Scientist: The target is the DNA repair protein RadC from Sphaerochaeta: MRSEVMKKYENLKKQQLIDILVSMAVSETPSIGTPSEVYSRLIKCIPLEDFFFNEHFFSITLNGAHQVVDVHAITKGLVNRTLVHPREVFRPVILDNATAIVIAHNHPSGNLEPSMEDKDITMRLRQAGDILGIKVLDHLIFSPNGYHSMLENEEF

The starting design is a 66-residue minibinder: MSYSERRRRKRRRRRKRRMLRRIERFVGRVEKQFLRKYPGDPELEEKYREFKIVADLLMEVVAEEQ

Predicted starting complex, target first:
């Protein structure tokens, strides 16, 4: 039974309930205003010991206000065209009904510079997203010591 | 009941049903967010339960509108 929670809300009017429901949905999705906020979320997704041995590729889905809706782990292993395929990146995005994403992966070396393969993958995913109506807003390369945003570095 | 009253009742019922469907879709999208983030996390499950109670109350209020 939900009597204590019910008491809190039972006498509220329709618009008050709508506002509260929306507020609850927003408060459970971290705000994204900068690449650093996405980085903070991502660094928690990889066990520290594994960070130094494997590349992990993620798709971060955003709502219309560019707030993080979900983080999807796409691949574990070398980031390349075969493992990071548009069908796998966009499958969870389509299921989430999202229209914008950030893509991200870590470099075990700690070197944050995008490789040529990273740039190629970025271009391919942006092209696929444009066809699907899903904007790829940024590509983050990250490590425990920081991140490199391709958007912030005018590489987008 | 007059013809025009019957037509107004039908129109209100259609709007009510449409609003209920929109609320249900919104709740379903949020549920997906909760369940995918950290499945089995007790804090998220408690917050999701409270979210569902508010959603159920809203749907009840909408359904009871004249």
């Amino acid at each position: 039974m939900r009597s204590e929670v019910m008491k809190k809300y039972e006498n509220l009017k329709k618009q008050q309930l709508i506002d509260i429901l929306v507020s609850m949905a927003v408060s459970e999705t971290p705000s994204i205003g900068t690449p650093s906020e996405v980085y903070s979320r991502l660094i928690k997704c990889i066990p520290l010991e594994d960070f130094f041995f494997n590349e992990h590729f993620f798709s971060i889905t955003l709502n219309g206000a560019h707030q993080v809706v979900d983080v999807h782990a796409i691949t574990k292993g070398l980031v390349n065209r075969t493992l990071v395929h548009p069908r796998e990146v966009f499958r969870p995005v389509i299921l989430d009904n999202a229209t914008a994403i950030v893509i991200a992966h870590n470099h075990p070396s700690g070197n944050l510079e995008p490789s040529m393969e990273d740039k190629d993958i970025t271009m391919r995913l942006r092209q696929a997203g444009d066809i699907l109506g899903i904007k790829v807003l940024d590509h983050l390369i990250f490590s425990p010591n920081g991140y490199h945003s391709m958007l912030e570095n005018e590489e987008f | 009941m007059s013809y025009s009253e019957r037509r107004r009742r039908k129109r209100r019922r259609r709007r009510k049903r449409r609003m209920l469907r929109r609320i249900e879709r919104f709740v379903g999208r949020v549920e997906k967010q909760f369940l995918r983030k950290y499945p089995g996390d007790p804090e998220l499950e408690e917050k999701y339960r409270e979210f569902k109670i508010v959603a159920d109350l809203l749907m009840e209020v909408v359904a009871e509108e004249q």

What does the site look like?

Colleague: It is a largely helical surface of RadC, with some neighbouring loops and a mix of nonpolar and charged side chains. The binder has two helices, and its starting placement on the target is uncertain. Every structure and binding effect here is computed, so treat each as a plausible estimate that has not been measured.

Scientist: Do Met19 to Leu and Arg22 to Ala do anything to predicted binding?

Colleague: Not really, the pair is about neutral. Both sit in the binder's first helix, and the model cannot place the binder reliably with or without them, so there are no contacts to compare. The starting design remains the baseline.

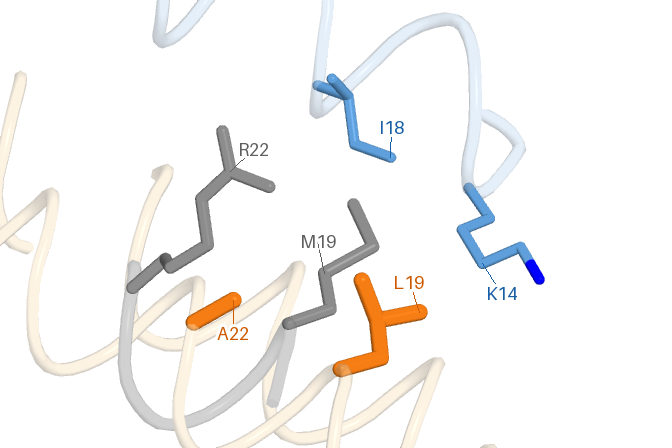
Binder Met19 to Leu and Arg22 to Ala near target Lys14 and Ile18, with old side chains gray, new ones orange and target residues blue. Here and below, any dashes link polar atoms that lie close in one sampled model; the text follows the consensus of the predictions, so the two can differ.

Scientist: Say whether Arg25 to Met, Phe26 to Leu, Gln33 to Asn and Glu46 to Ala raise predicted binding.

Colleague: They do, and this candidate becomes the baseline. The binder now has a defined position, with its Leu26 against target Leu21 and Ala25, and its Asn33 against target Asp70. Binder Met25 and Ala46 make no consistent contact. Leucine plausibly suits that nonpolar patch, but the credit belongs to the whole set.

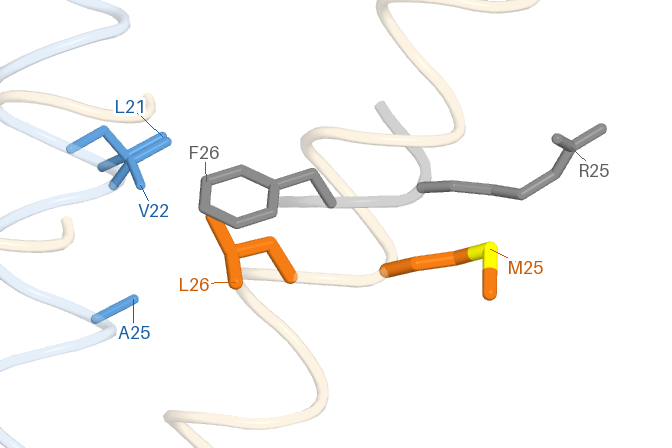
Binder Phe26 to Leu and Arg25 to Met, with target Leu21, Val22 and Ala25.

Scientist: How does a candidate with Ile23 to Leu, Phe51 to Tyr, Leu57 to Trp and Leu58 to Phe compare with the baseline in predicted affinity?

Colleague: It falls short, and its placement becomes uncertain. In the baseline, binder Ile23 only grazes target Leu21, but the other three form a nonpolar face on the second helix. Phe51 meets target Leu21, Met24 and Ala25; Leu57 meets target Met6, Tyr9 and Glu10; Leu58 meets target Lys14, Leu17 and Ile18. Extra bulk and a hydroxyl may disturb that fit.

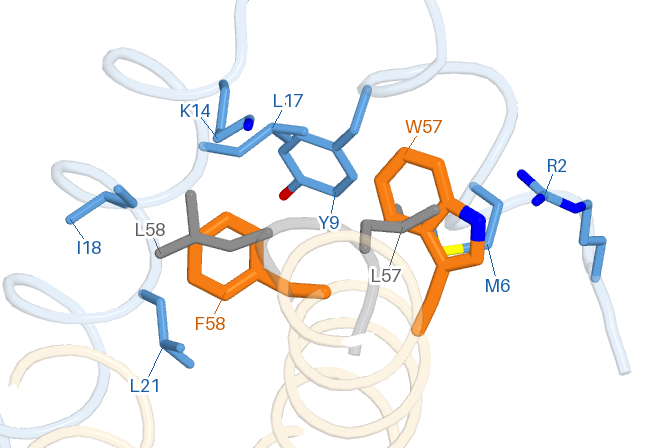
Binder Leu57 to Trp and Leu58 to Phe, with target Met6, Tyr9, Lys14, Leu17 and Ile18.

Scientist: Rank Arg29 to Met plus Ala55 to Leu against the baseline. Which is expected to bind more strongly?

Colleague: The baseline is, and the candidate has no reliable docking position. Binder Arg29 only brushes target Asp96, while binder Ala55 rests on target Leu21. Leucine may be too large for a space that a methyl group fills, though either substitution could be responsible.

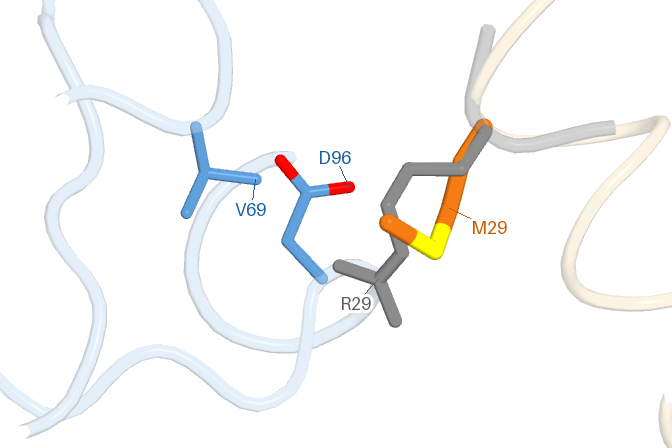
Binder Arg29 to Met laid onto the earlier pose, with target Val69 and Asp96.

Scientist: Is a candidate with Met19 to Leu and Lys37 to Arg predicted to bind more strongly?

Colleague: No, it appears comparable, so the baseline stays. Either side chain at binder position 19 touches target Ile18. In the binder's loop, Lys37 has no regular partner, whereas Arg37 forms a salt bridge with target Glu28. It also approaches the positive target Arg41, and that repulsion may offset the attraction.

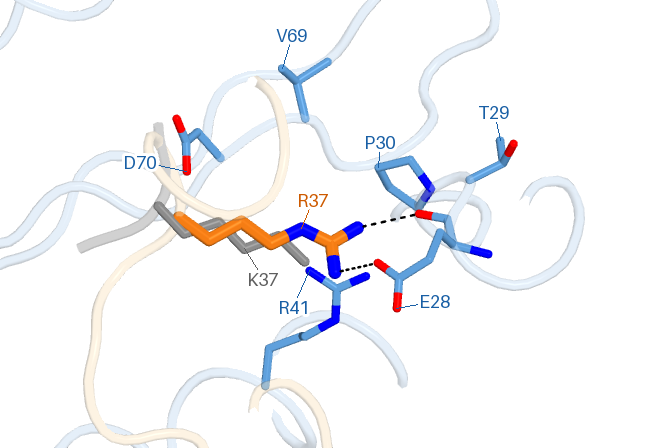
Binder Lys37 to Arg, with the old binder laid onto the new pose, near target Glu28 and Arg41.

Scientist: With Leu44 to Gln, Phe51 to Tyr and Ile53 to Leu, does the binder retain less predicted affinity?

Colleague: Yes, it retains less, and the model is unsure where it sits. Binder Leu44 has no lasting contact to lose. Binder Phe51, however, lies on target Leu21, Met24 and Ala25, which offer a tyrosine hydroxyl little. Binder Ile53 touches target Val5 and Met6, where leucine's different branching might fit less well.

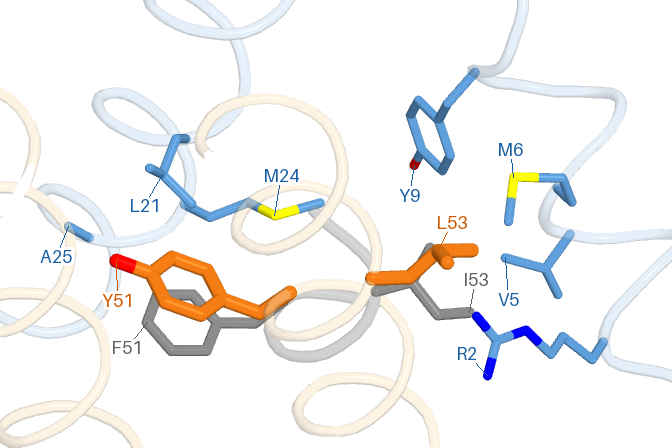
Binder Phe51 to Tyr and Ile53 to Leu, with target Val5, Met6, Leu21, Met24 and Ala25.

Scientist: Do Lys32 to Leu, Tyr38 to Phe, Ile53 to Thr and Leu58 to Val affect modelled binding at all?

Colleague: Yes, they weaken it in the model and leave the pose unresolved. Leucine cannot keep binder Lys32's salt bridge to target Asp96. Binder Tyr38, which lies against target Cys45, Phe58 and Ala73, loses its hydroxyl. Threonine and valine offer less nonpolar surface where binder Ile53 meets target Val5 and Met6, and binder Leu58 meets target Leu17 and Ile18. Any of these could matter.

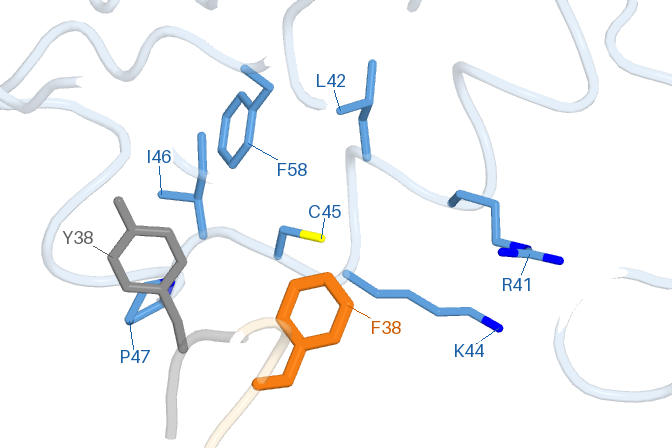
Binder Tyr38 to Phe laid onto the earlier pose, with target Arg41, Cys45 and Phe58.

Scientist: Tell me whether Arg18 to Ala and Arg22 to Ala raise predicted binding.

Colleague: They do, by a wide margin, giving a new baseline. Neither arginine holds a consistent contact. With alanines the pose shifts: binder Ala18 meets target Glu49, Phe52 and Phe53, and binder Ala22 meets target Leu48 and Phe52. Binder Arg14 also reaches target Phe53, and binder Met19 reaches target Leu48 and Glu49. Removing two long, charged side chains probably lets the first helix lie close against this mostly hydrophobic patch.

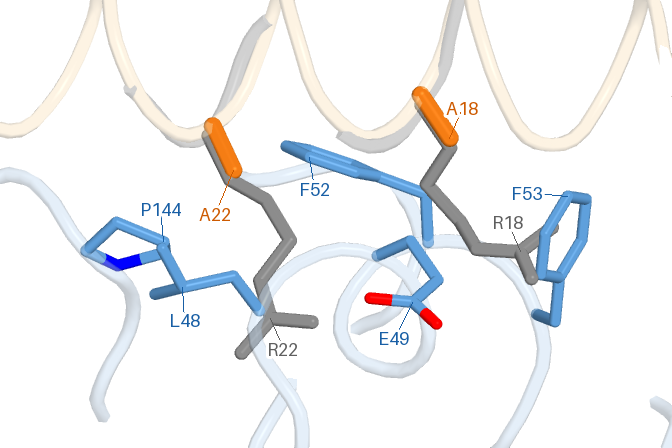
Binder Arg18 to Ala and Arg22 to Ala, with the old binder laid onto the new pose, near target Leu48, Glu49, Phe52 and Phe53.

Scientist: How does predicted affinity compare after Phe51 to Tyr, Ile53 to Phe, Val54 to Arg and Glu65 to Lys?

Colleague: It falls far below the baseline, with no dependable pose. Binder Val54 nestles among target Tyr9, Ile20, Leu21 and Met24, an unlikely home for arginine. Binder Glu65 pairs with target Lys14, which a lysine would repel. The larger side chains at binder positions 51 and 53 may also upset their contacts around target Met24 and Val5, respectively.

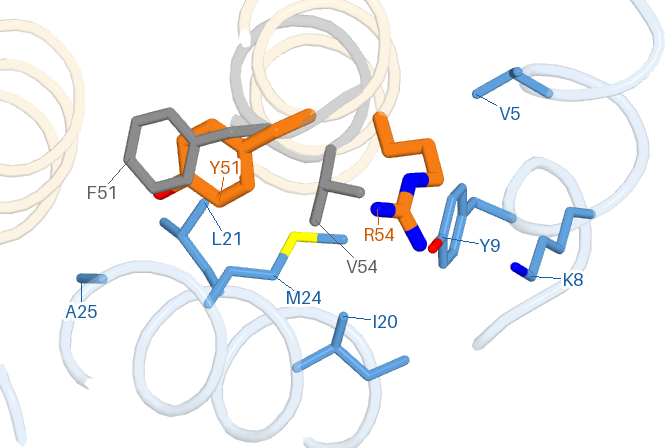
Binder Phe51 to Tyr and Val54 to Arg laid onto the earlier pose, with target Tyr9, Ile20, Leu21 and Met24.

Scientist: Rank Lys37 to Arg alone against the baseline. Which should bind more strongly?

Colleague: Neither; they look equivalent in the prediction, so the lysine stays. Both side chains hydrogen-bond to the backbone of target Glu28, and arginine adds a salt bridge to it. Charge pairs exposed to water often contribute little, which may apply here.

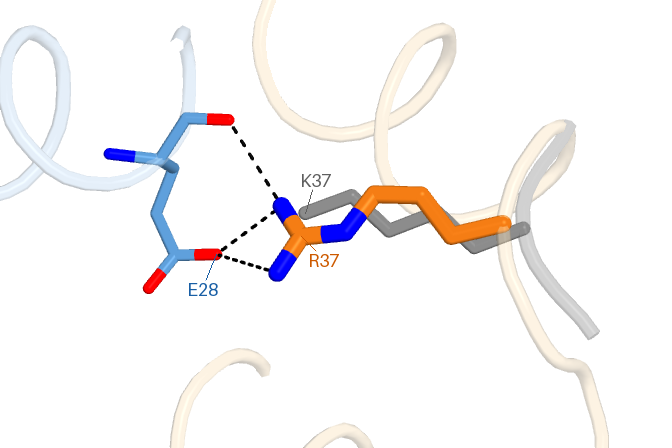
Binder Lys37 to Arg, with target Glu28.

Scientist: Is the Tyr38 to Arg candidate predicted to bind more strongly?

Colleague: Yes, it appears stronger, and it becomes the baseline. In the present pose, neither side chain at this binder loop position keeps a contact with the target, so the contacts do not explain the gain.

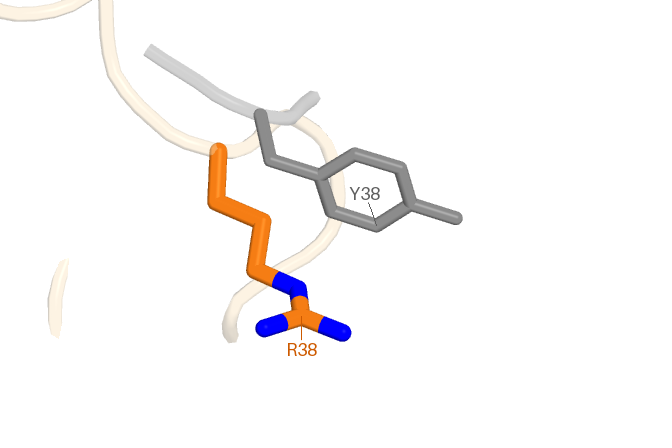
Binder Tyr38 to Arg, with no target residue close enough to be drawn.

Scientist: Do Leu26 to Phe, Arg29 to Gln and Ile53 to Gln leave less predicted affinity than the baseline has?

Colleague: Yes, much less. Binder position 26 trades target Ile43 for a broad patch including Leu21, Leu48 and Phe52. Position 29 leaves target Tyr39, Asn145 and Gly146, touching Phe52 and hydrogen-bonding to the backbone of Pro108 and Ser109 instead. Binder Gln53 keeps target Val5 but loses Met6. Despite further new contacts, binder Arg15, Ala18 and Arg21 lose theirs with target Phe53, Glu49 and Phe52, respectively. The first helix may be seated less well.

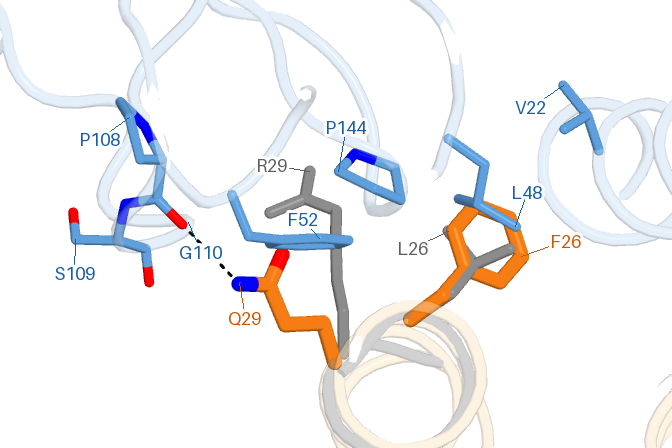
Binder Leu26 to Phe and Arg29 to Gln, with the old binder laid onto the new pose, near target Leu48, Phe52, Pro108 and Ser109.

Scientist: Do Arg15 to Gln, Val30 to Glu, Leu57 to Val and Leu58 to Phe change predicted binding?

Colleague: Yes, they weaken it greatly. Binder Gln15 still touches target Phe53 but lacks arginine's salt bridge to target Glu49. Binder Val30 touches target Ala25 and Glu28, while Glu30 keeps only Ala25, perhaps through charge repulsion. Binder Val57 swaps target Glu10 for Leu17, and binder Phe58 adds target Lys14 and Leu21. Hydrogen bonds from binder Asn33 and Lys37 also disappear, and the added packing apparently cannot compensate.

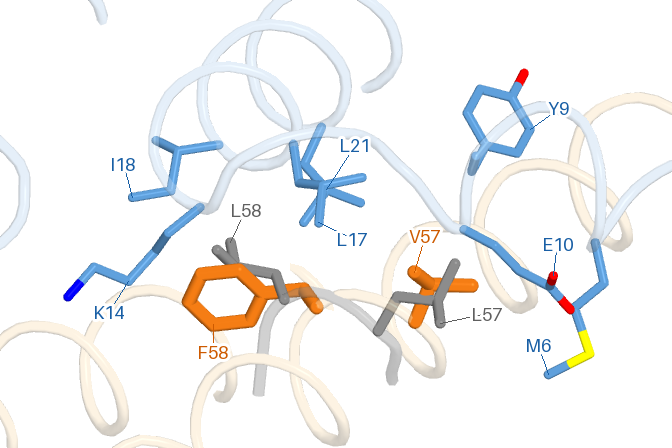
Binder Leu58 to Phe and Leu57 to Val, with target Tyr9, Glu10, Lys14, Leu17, Ile18 and Leu21.

Scientist: Say whether Ala22 to Asp, Met25 to Glu, Arg29 to Val and Val54 to Glu raise computed binding.

Colleague: They don't; they lower it sharply in the model, and the placement turns unreliable. Acids replace binder Ala22 at target Leu48 and Phe52, binder Met25 at target Phe52 and Pro144, and binder Val54 at target Leu21 and Met24. Burying unpaired charges there is probably costly. Valine also removes binder Arg29's long reach toward target Tyr39 and Asn145.

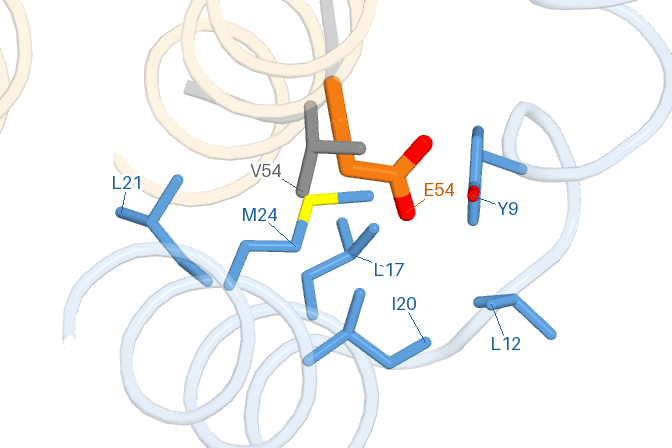
Binder Val54 to Glu laid onto the earlier pose, with target Tyr9, Ile20, Leu21 and Met24.

Scientist: How does Arg21 to Tyr, with Ala22 to Glu, Phe51 to Leu and Leu58 to Lys, compare in expected affinity?

Colleague: It falls far short of the baseline and has no well-defined pose. Binder Arg21 lies on target Phe52 and hydrogen-bonds to the backbone of target Ser109, which tyrosine may not reproduce. Binder Leu51 offers target Leu21 and Met24 less surface than phenylalanine. Binder Glu22 and Lys58 would bring charges to target Leu48 and Phe52, and Leu17 and Ile18, respectively, a likely mismatch.

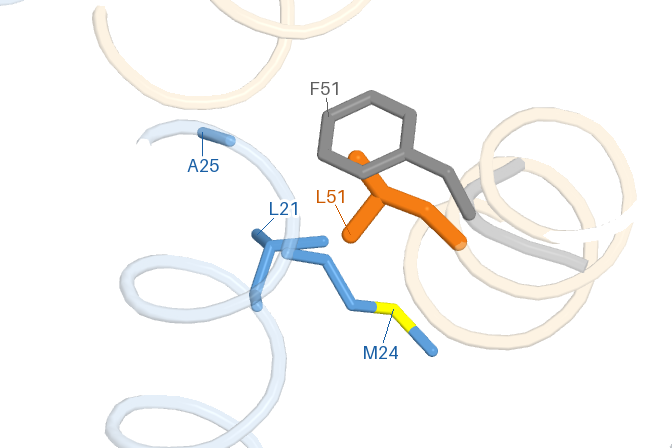
Binder Phe51 to Leu laid onto the earlier pose, with target Leu21, Met24 and Ala25.

Scientist: Rank Met19 to Phe plus Met25 to Arg against the baseline for predicted binding.

Colleague: The baseline is predicted to bind far more strongly. Binder Phe19 keeps methionine's partners, target Ile18, Leu48 and Glu49. Binder Arg25 keeps target Asn145 but loses Phe52 and Pro144, and binder Ala18 and Arg21 lose contacts too. That casts suspicion on the charge at position 25, although the ring at 19 could also displace the helix.

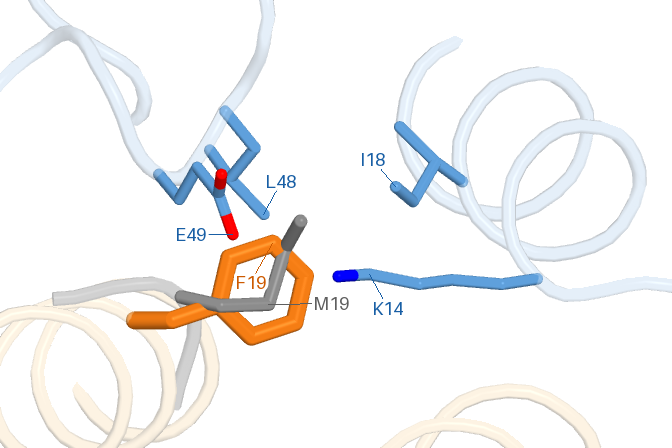
Binder Met19 to Phe, with target Lys14, Ile18, Leu48 and Glu49.

Scientist: Is a candidate with Met19 to Leu, Arg29 to Gly and Lys37 to Arg predicted to bind more strongly?

Colleague: Yes, it appears stronger and becomes the baseline. Binder Leu19 keeps target Ile18 and Leu48 but drops Glu49. Binder Gly29 gives up target Tyr39 and Gly146 and only skims Asn145. Binder Arg37 holds target Glu28 as the lysine does. Binder Val62 gains target Lys14, while binder Asn33 and Val54 each lose a contact. These changes don't clearly explain the gain. Leu19 and Arg37 are neutral in earlier candidates, hinting at the glycine, but nothing isolates it.

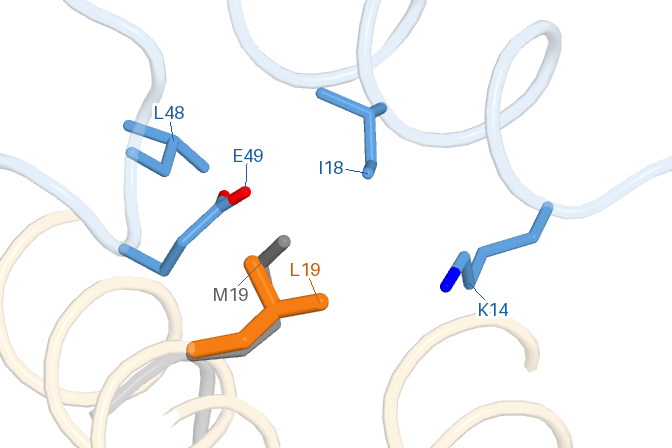
Binder Met19 to Leu, with target Lys14, Ile18, Leu48 and Glu49.

Scientist: With Arg21 to Gly, Met25 to Val, Asn33 to Asp and Leu58 to Met, is less predicted affinity retained?

Colleague: Yes, far less, and the docking becomes uncertain. Binder Arg21 and Met25 both cover target Phe52, which glycine and valine may be too short to reach, and glycine can destabilize a helix. Binder Asp33 adds a charge where asparagine touches target Pro30. Binder Met58 is more flexible than the leucine lying against target Lys14, Leu17 and Ile18.

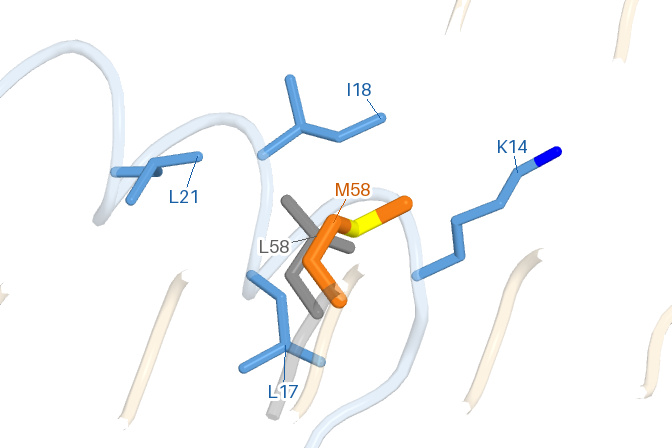
Binder Leu58 to Met, with target Lys14, Leu17, Ile18 and Leu21.

Scientist: Which design is best overall?

Colleague: The one that adds Leu19, Gly29 and Arg37. It is predicted to bind far better than the start, with a confidently modelled interface. Its sequence is: MSYSERRRRKRRRRRKRALLRAIEMLVGGVEKNFLRRRPGDPELEAKYREFKIVADLLMEVVAEEQ

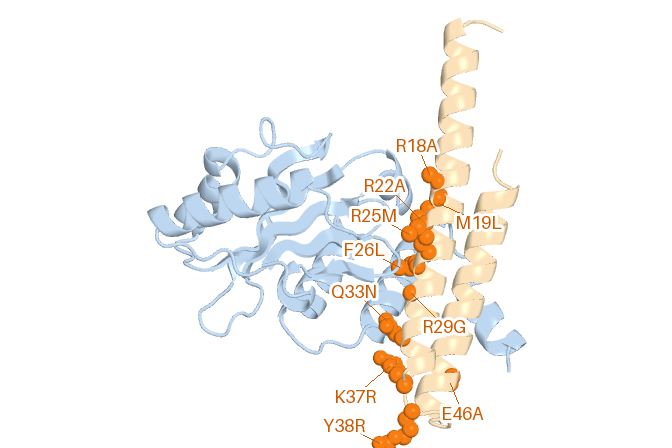
The whole final complex, with the target pale blue, the binder pale orange and side chains that differ from the start as orange spheres.

Scientist: So what does this target want from a binder?

Colleague: The predictions favor two largely nonpolar helical faces. On the binder's first helix, small Ala18 and Ala22 sit against the target's Leu48, Phe52 and Phe53 patch, flanked by binder Leu19 and Met25 and the long side chains of Arg14, Arg15 and Arg21. Binder Leu26 and Val30 cover target Ala25.

On the second helix, they favor keeping Phe51, Val54 and a small Ala55 around target Leu21, Ile53 and Leu57 at target Met6, and Leu58 at target Leu17 and Ile18. Complementary charges lie at the edges: binder Glu50 with target Lys8, binder Glu65 with target Lys14, and a basic binder residue at 37 with target Glu28.

The predictions argue against charges at binder positions 22, 25, 30, 54 and 58, and against extra bulk or polarity on the second helix's nonpolar face. Those warnings come from grouped substitutions, so they are firmer for each face than for any single position.